Substitutions in a nanobody against a Lichenihabitans methyltransferase

The starting design was a nanobody of 116 residues, modelled against a strand and a neighboring helix of a protein-L-isoaspartate O-methyltransferase family protein from Lichenihabitans. All structures and binding effects described here were computed, and none was measured.

Target sequence: MTWSLPPGIVDRDDPERRSAEATASFLLRLRASGIRDLALLRAMEAVPRAIFVPHRYADLAGRDIALPIGCGQTMPEPSFVASVLEALSCTPQCRVLEVGAGTGYTTAILSRLVRDVVAMERFQDLAIEACARLDRLGITNATIDWEDGLDPHQKLGSFDRIVVHAGLDEAPLSLLGRLAPGGTLIYAENLASTQERRRSQTLMRITLDRDGGPLETAIRPSRLQGACKGRSAVL

Starting nanobody: EVQLQASGGGLVQAGGSLRLSCAASRSISDFNNMGWYRQAPGKQRELVASILRSNFEYYPDSVKGRFAISRDNAENTVYLQMNSLKPEDTAVYYCNTVSRDGEQFWGQGTQVTVSS

The two are predicted to dock like this:
Amino acid sequence: MTWSLPPGIVDRDDPERRSAEATASFLLRLRASGIRDLALLRAMEAVPRAIFVPHRYADLAGRDIALPIGCGQTMPEPSFVASVLEALSCTPQCRVLEVGAGTGYTTAILSRLVRDVVAMERFQDLAIEACARLDRLGITNATIDWEDGLDPHQKLGSFDRIVVHAGLDEAPLSLLGRLAPGGTLIYAENLASTQERRRSQTLMRITLDRDGGPLETAIRPSRLQGACKGRSAVL
Amino acid sequence: EVQLQASGGGLVQAGGSLRLSCAASRSISDFNNMGWYRQAPGKQRELVASILRSNFEYYPDSVKGRFAISRDNAENTVYLQMNSLKPEDTAVYYCNTVSRDGEQFWGQGTQVTVSS
Repeated sequence: MTWSLPPGIVDRDDPERRSAEATASFLLRLRASGIRDLALLRAMEAVPRAIFVPHRYADLAGRDIALPIGCGQTMPEPSFVASVLEALSCTPQCRVLEVGAGTGYTTAILSRLVRDVVAMERFQDLAIEACARLDRLGITNATIDWEDGLDPHQKLGSFDRIVVHAGLDEAPLSLLGRLAPGGTLIYAENLASTQERRRSQTLMRITLDRDGGPLETAIRPSRLQGACKGRSAVL
Repeated sequence: EVQLQASGGGLVQAGGSLRLSCAASRSISDFNNMGWYRQAPGKQRELVASILRSNFEYYPDSVKGRFAISRDNAENTVYLQMNSLKPEDTAVYYCNTVSRDGEQFWGQGTQVTVSS
């Protein structure tokens, strides 16, 4: 008995065919949301979100929604992740610092777009689980360290791209000092408003020209959780 | 829709100091970038100081240590303190802001002349 079909015969109930169709549907939704970066879409095609969601939410992995994860955290909707990464504007030569690796989903996508990723996660259980996912996917150009990431060790040097997946009350000046000339930093800024303002947050981009001159612009509204300094060991 | 008024230029001897002011017609707390540029006759405009809304400051090597940018949100004013002035600092100085959407606004220039 053979375990393979003859050439030219298609198994319409083939699990790989169903998975490919779900992936195509997911990518069409990203395009419909305005994502145009082809390299990014290919990277997101190669990194199935289902691996990174908690098992009880596996049926929701293909939907454009935020999902709860461990340690009281959330992972953002895929279209938001895609918009952040498109704005980050990576090249294959980039070295990236990622603050707030979470499940490792964005880390895995970045690993397909750049030379290497240094990711940091303040919650120990999240960092451990994210590392395990990267290992299972065979990703060798990304690391996830158990650190808050807001003031990375000087030995790590400078980065071409820095992304912070948490709301901050002000621009992360120590991270900006680690940004190479020609680099881009993205963070989410909590609105310091005149009234009842803790609910608003804006995704900000800082770019440096080749001489290091900074330019800051707003990109879009954001709803990321707040950042905290220090590491957290979850028993 | 944003008006910037630069002032404080003038004639000064080498080694002297000047303080430039740039008054904005709207709250400067809403701008992402504010900066000072200069342009000498026959040369391209160049950045000499920048301050982000986060208070990150940038200076090119030609003025680092001699120039200091600051802002006063209550007065909607950005300042450039220029110390140890040299004849090569002679230029028209312009202030600039960048909105949240990346649109740039420019003030009228103020002449700084440094005599030897």

Residues are numbered sequentially along each chain, not by an antibody scheme. In the nanobody's CDR1, Asn32 and Asn33 hydrogen bonded to the backbone of the target strand spanning Pro214 to Glu216. In CDR2, Ser50, Leu52, Phe56 and Tyr58 surrounded target Pro214, while Arg53 formed a salt bridge with target Glu189. In CDR3, Val98 lay against target Leu215, and Arg100 hydrogen bonded to target Thr202 and, backbone to backbone, to Ala218.

Each step altered the nanobody and was compared with the reference, meaning the best design up to that point.

The first step, p.Tyr58His in CDR2, was expected to help. Tyrosine had lain along target Asp211 to Pro214 and hydrogen bonded to the Asp211 backbone. Histidine gave up some contact with Asp211 but kept that bond and added one to the Gly212 backbone. Glycines leave the main chain accessible, which may suit a compact ring with polar nitrogens. This variant became the reference.

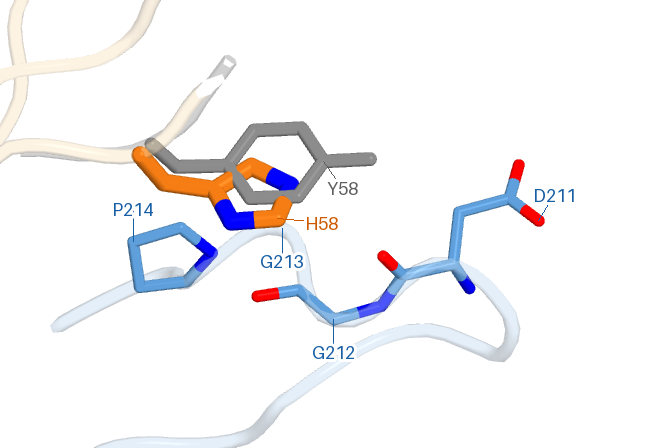
The p.Tyr58His substitution beside target Asp211 to Pro214, with the old side chain gray, the new one orange and target residues blue. Only one of the repeated predictions is pictured each time, with dashes for its possible hydrogen bonds; a bond that most other predictions lack is treated as absent in the text.

Next came p.Phe56Val/p.His58Thr, a large predicted loss. The complex could no longer be modelled reliably, so the new contacts were unknown. Phe56 had bridged the target's helical Leu173 and Leu176 and its Pro214, while His58 had followed the strand. Both rings were replaced by short, branched side chains, and this step alone could not apportion the blame. The reference stood.

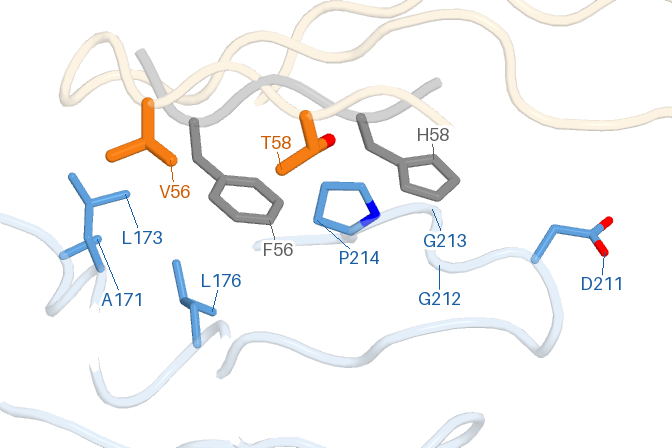
The p.Phe56Val/p.His58Thr pair with target Leu173, Leu176 and Asp211 to Pro214.

On its own, p.Phe56Val was predicted to be severely damaging, again leaving the nanobody's placement uncertain. Valine is hydrophobic but probably too short to span the target's leucines and Pro214. It was enough to produce a loss of the kind just seen, so the effect of Thr58 remained unknown. Phe56 stayed.

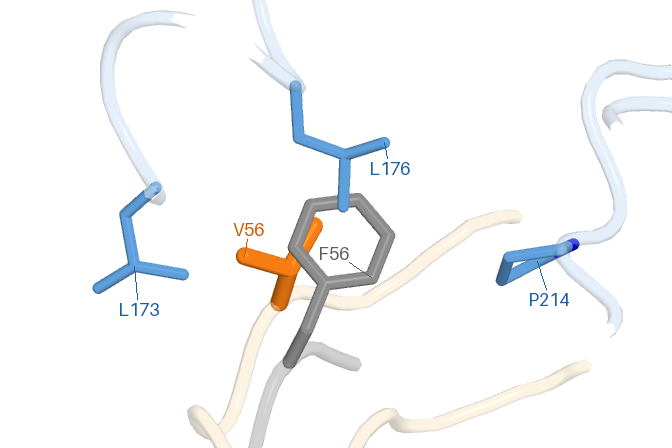
The p.Phe56Val substitution with target Leu173, Leu176 and Pro214.

At the same position, p.Phe56Trp brought a predicted gain. Tryptophan met the same target residues as phenylalanine: Leu173, Leu176 and Pro214. Its broader ring plausibly covered this nonpolar patch more fully, improving an existing contact without needing a new partner. Trp56 joined His58 in the reference.

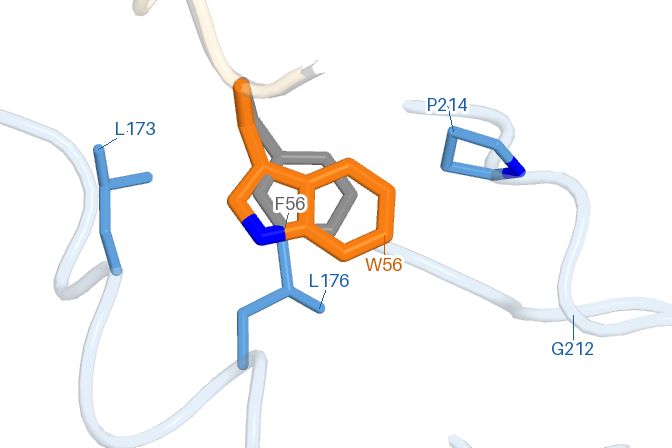
The p.Phe56Trp substitution among target Leu173, Leu176, Gly212 and Pro214.

In CDR1, p.Asn33Phe was expected to hurt badly, and it yielded no dependable model of the complex. Asparagine had touched target Leu215 and hydrogen bonded to the backbone of Pro214 and Glu216. An exposed strand edge offers polar groups that need partners, and a phenyl ring cannot supply them. The substitution was dropped.

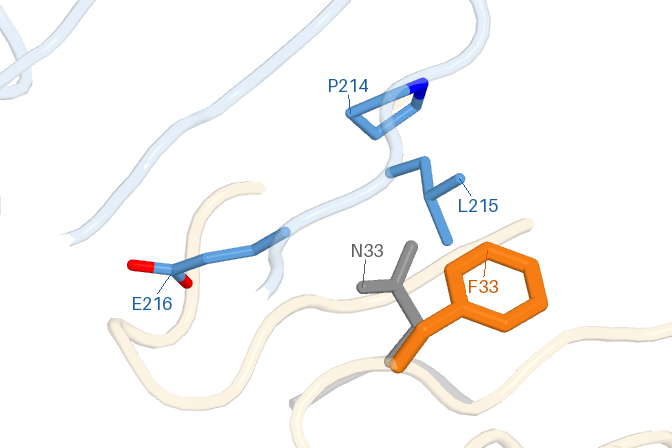
The p.Asn33Phe variant laid onto the earlier design's pose, beside target Pro214, Leu215 and Glu216.

The CDR2 substitution p.Ser54Pro was predicted to be damaging. Serine had only grazed target Ala171 and Leu173, whereas proline rested against Leu173. Elsewhere, nanobody Leu52 gained contact with target Ile206, and nanobody Asn32 traded its hydrogen bond to the Glu216 backbone for one to that residue's side chain. These contacts did not clearly explain the loss, although proline may have constrained the loop unfavorably. Ser54 was retained.

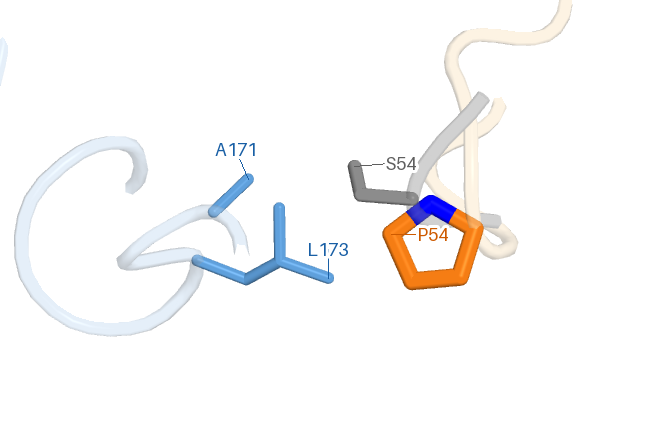
The p.Ser54Pro substitution near target Ala171 and Leu173.

A large predicted loss followed from p.Leu52Ile/p.Asp101Asn. Isoleucine in CDR2 touched target Pro214 as leucine had, but nanobody Ser50 lost its contact with that proline. Position 101, in CDR3, had no lasting target contact before or after. Branching nearer the backbone might have disturbed the fit around Pro214, or removing a charge might have altered CDR3. The substitutions were not separated, and neither was kept.

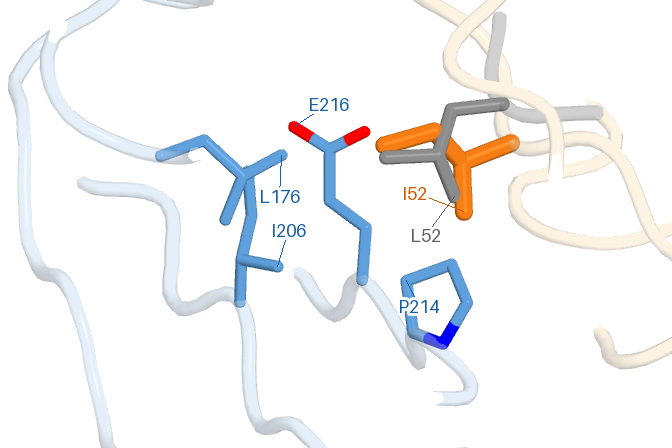
The p.Leu52Ile substitution with target Leu176, Ile206, Pro214 and Glu216.

Back in CDR1, p.Asn33Asp was predicted to be highly damaging, with no trustworthy placement of the nanobody. Aspartate is nearly the same shape as the asparagine that had bonded to the target strand, but it cannot donate a hydrogen bond to a backbone carbonyl. It also brings a negative charge near target Glu216. Size alone therefore seemed insufficient here, and Asn33 remained.

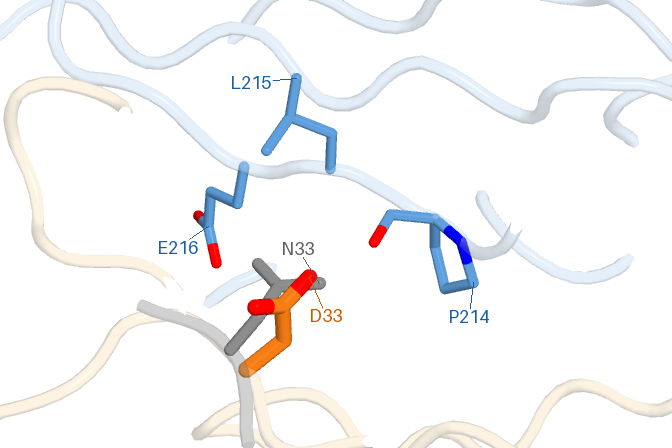
The p.Asn33Asp substitution beside target Pro214, Leu215 and Glu216.

The CDR1 pair p.Ile28Leu/p.Met34Tyr was predicted to be advantageous. Neither position touched the target consistently, before or after. Nanobody Leu52 gained contact with target Ile206, while nanobody Ser50 lost contact with Pro214 and Asn33 lost its bond to that proline's backbone. This mixed exchange did not explain the gain, which may have arisen indirectly from the shape of the loop. Both substitutions entered the reference, though neither could be credited alone.

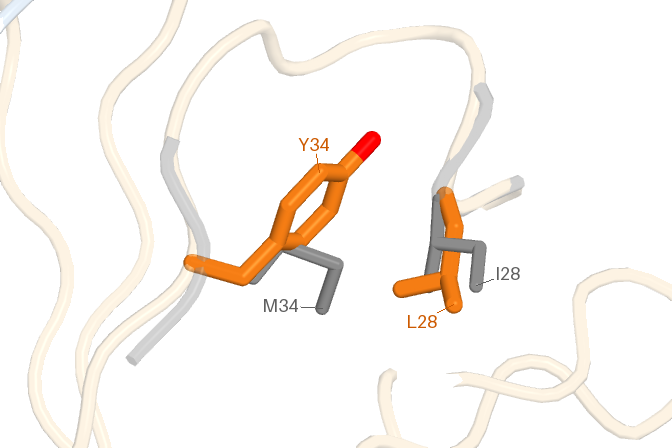
The p.Ile28Leu/p.Met34Tyr pair, with no target residue close enough to be drawn.

With p.Asn33Leu, binding was expected to suffer greatly, and the model settled on no reliable arrangement. In the reference, asparagine still touched target Leu215 and Glu216 and bonded to the Glu216 backbone. Leucine is similar in size and branching but wholly nonpolar, again suggesting that the amide mattered. It was not carried forward.

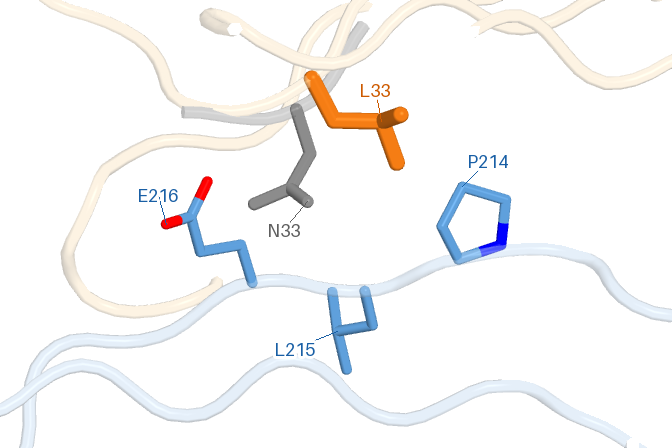
The p.Asn33Leu substitution next to target Pro214, Leu215 and Glu216.

One residue earlier, p.Asn32Thr gave a predicted gain. Asn32 in the reference merely leaned against target Glu216. Threonine kept that contact and restored the hydrogen bond to the Glu216 backbone seen in the starting design. Nanobody Arg53 also gained a hydrogen bond to target Tyr187 and a salt bridge with Glu216. The shorter polar side chain may have fitted the strand better while leaving room for the arginine. Thr32 was adopted.

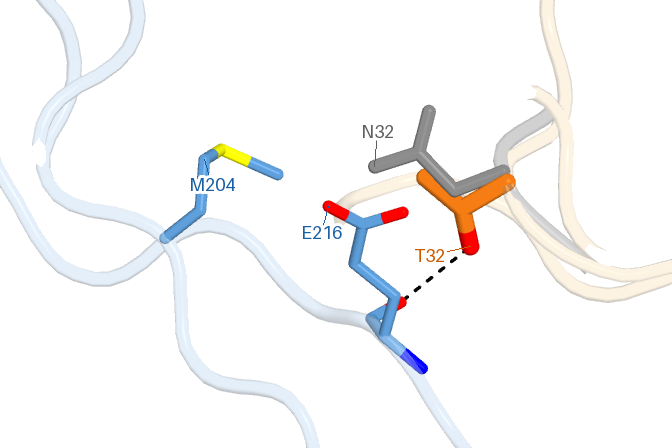
The p.Asn32Thr substitution with target Met204 and Glu216.

Tried again on this updated reference, p.Asn33Phe produced a large predicted loss. This time its contacts could be read: the ring lay against target Pro214 and Leu215, but the hydrogen bond that asparagine had made to the Glu216 backbone was gone. Added nonpolar contact apparently could not make up for it, and the reference was unchanged.

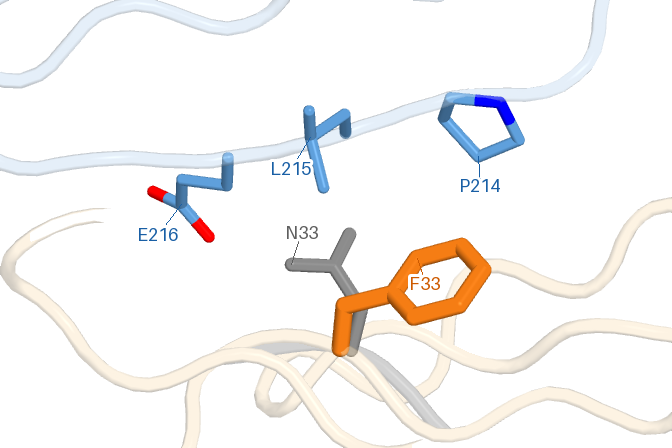
The p.Asn33Phe substitution alongside target Pro214, Leu215 and Glu216.

The substitution p.Asn33Tyr was expected to hurt severely. Tyrosine also met target Pro214 and Leu215 without bonding to the Glu216 backbone, and nanobody Leu52 picked up contact with Leu215. Tyrosine can donate a hydrogen bond, but its hydroxyl probably lies too far out to stand in for the short amide. Asn33 was kept.

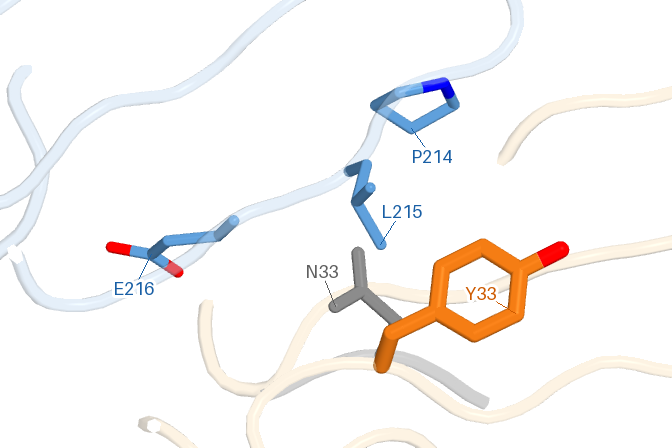
The p.Asn33Tyr substitution facing target Pro214, Leu215 and Glu216.

In CDR2, p.Trp56Ile was predicted to be strongly damaging. Isoleucine still reached target Leu173 and Leu176 but not Pro214, and nanobody Leu52 lost contact with target Ile206. Together with the valine result, this suggested that hydrophobicity was not enough and that a broad ring was needed to bridge helix and strand. Trp56 stayed in place.

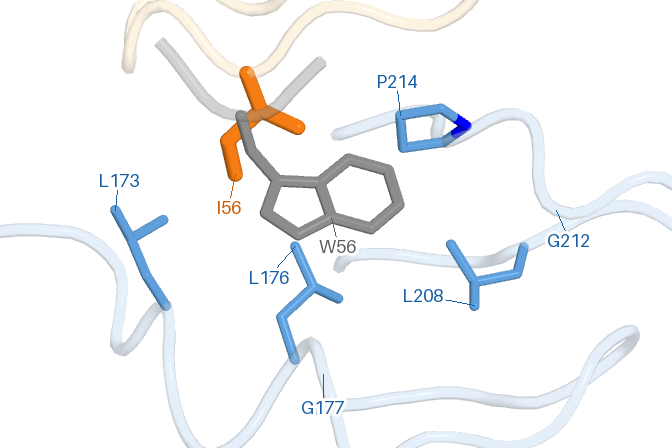
The p.Trp56Ile substitution amid target Leu173, Leu176, Gly177, Leu208, Gly212 and Pro214.

The best design overall carried p.Ile28Leu/p.Asn32Thr/p.Met34Tyr/p.Phe56Trp/p.Tyr58His. It represented a large predicted gain over the start, and its interface was modelled with confidence.

Final nanobody: EVQLQASGGGLVQAGGSLRLSCAASRSLSDFTNYGWYRQAPGKQRELVASILRSNWEHYPDSVKGRFAISRDNAENTVYLQMNSLKPEDTAVYYCNTVSRDGEQFWGQGTQVTVSS

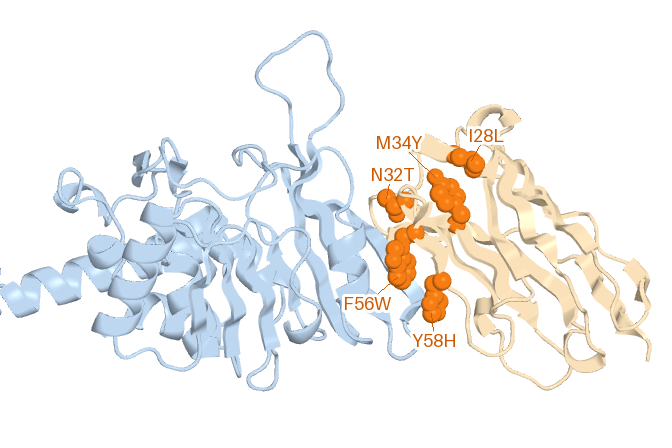
The whole final complex, with the target pale blue, the nanobody pale orange and side chains that differ from the start as orange spheres.

For this target, the predictions favored a binder that combined nonpolar cover around Pro214 with hydrogen bonds to the adjoining backbone. They favored a large aromatic at nanobody position 56, tryptophan above phenylalanine, to span target Leu173, Leu176 and Pro214. Along the strand, they favored compact polar side chains: His58 at the backbone of target Asp211 and Gly212, and Thr32 and Asn33 at that of Glu216. Nanobody Leu28 and Tyr34 were favored as a pair, without direct contact.

The final model also placed nanobody Ser50 and Leu52 against target Pro214, Leu52 against Ile206, and Val98 against Leu215. Nanobody Arg53 paired with target Glu189 and Glu216, while Arg100 met Glu189, Met204 and the Ala218 backbone. These contacts suggest keeping nonpolar residues at 52 and 98 and positive charges at 53 and 100, although none was tested individually. The predictions disfavored branched aliphatic residues at 56, proline at 54, Ile52 combined with Asn101, and every replacement tried for Asn33, whether aromatic, aliphatic or acidic.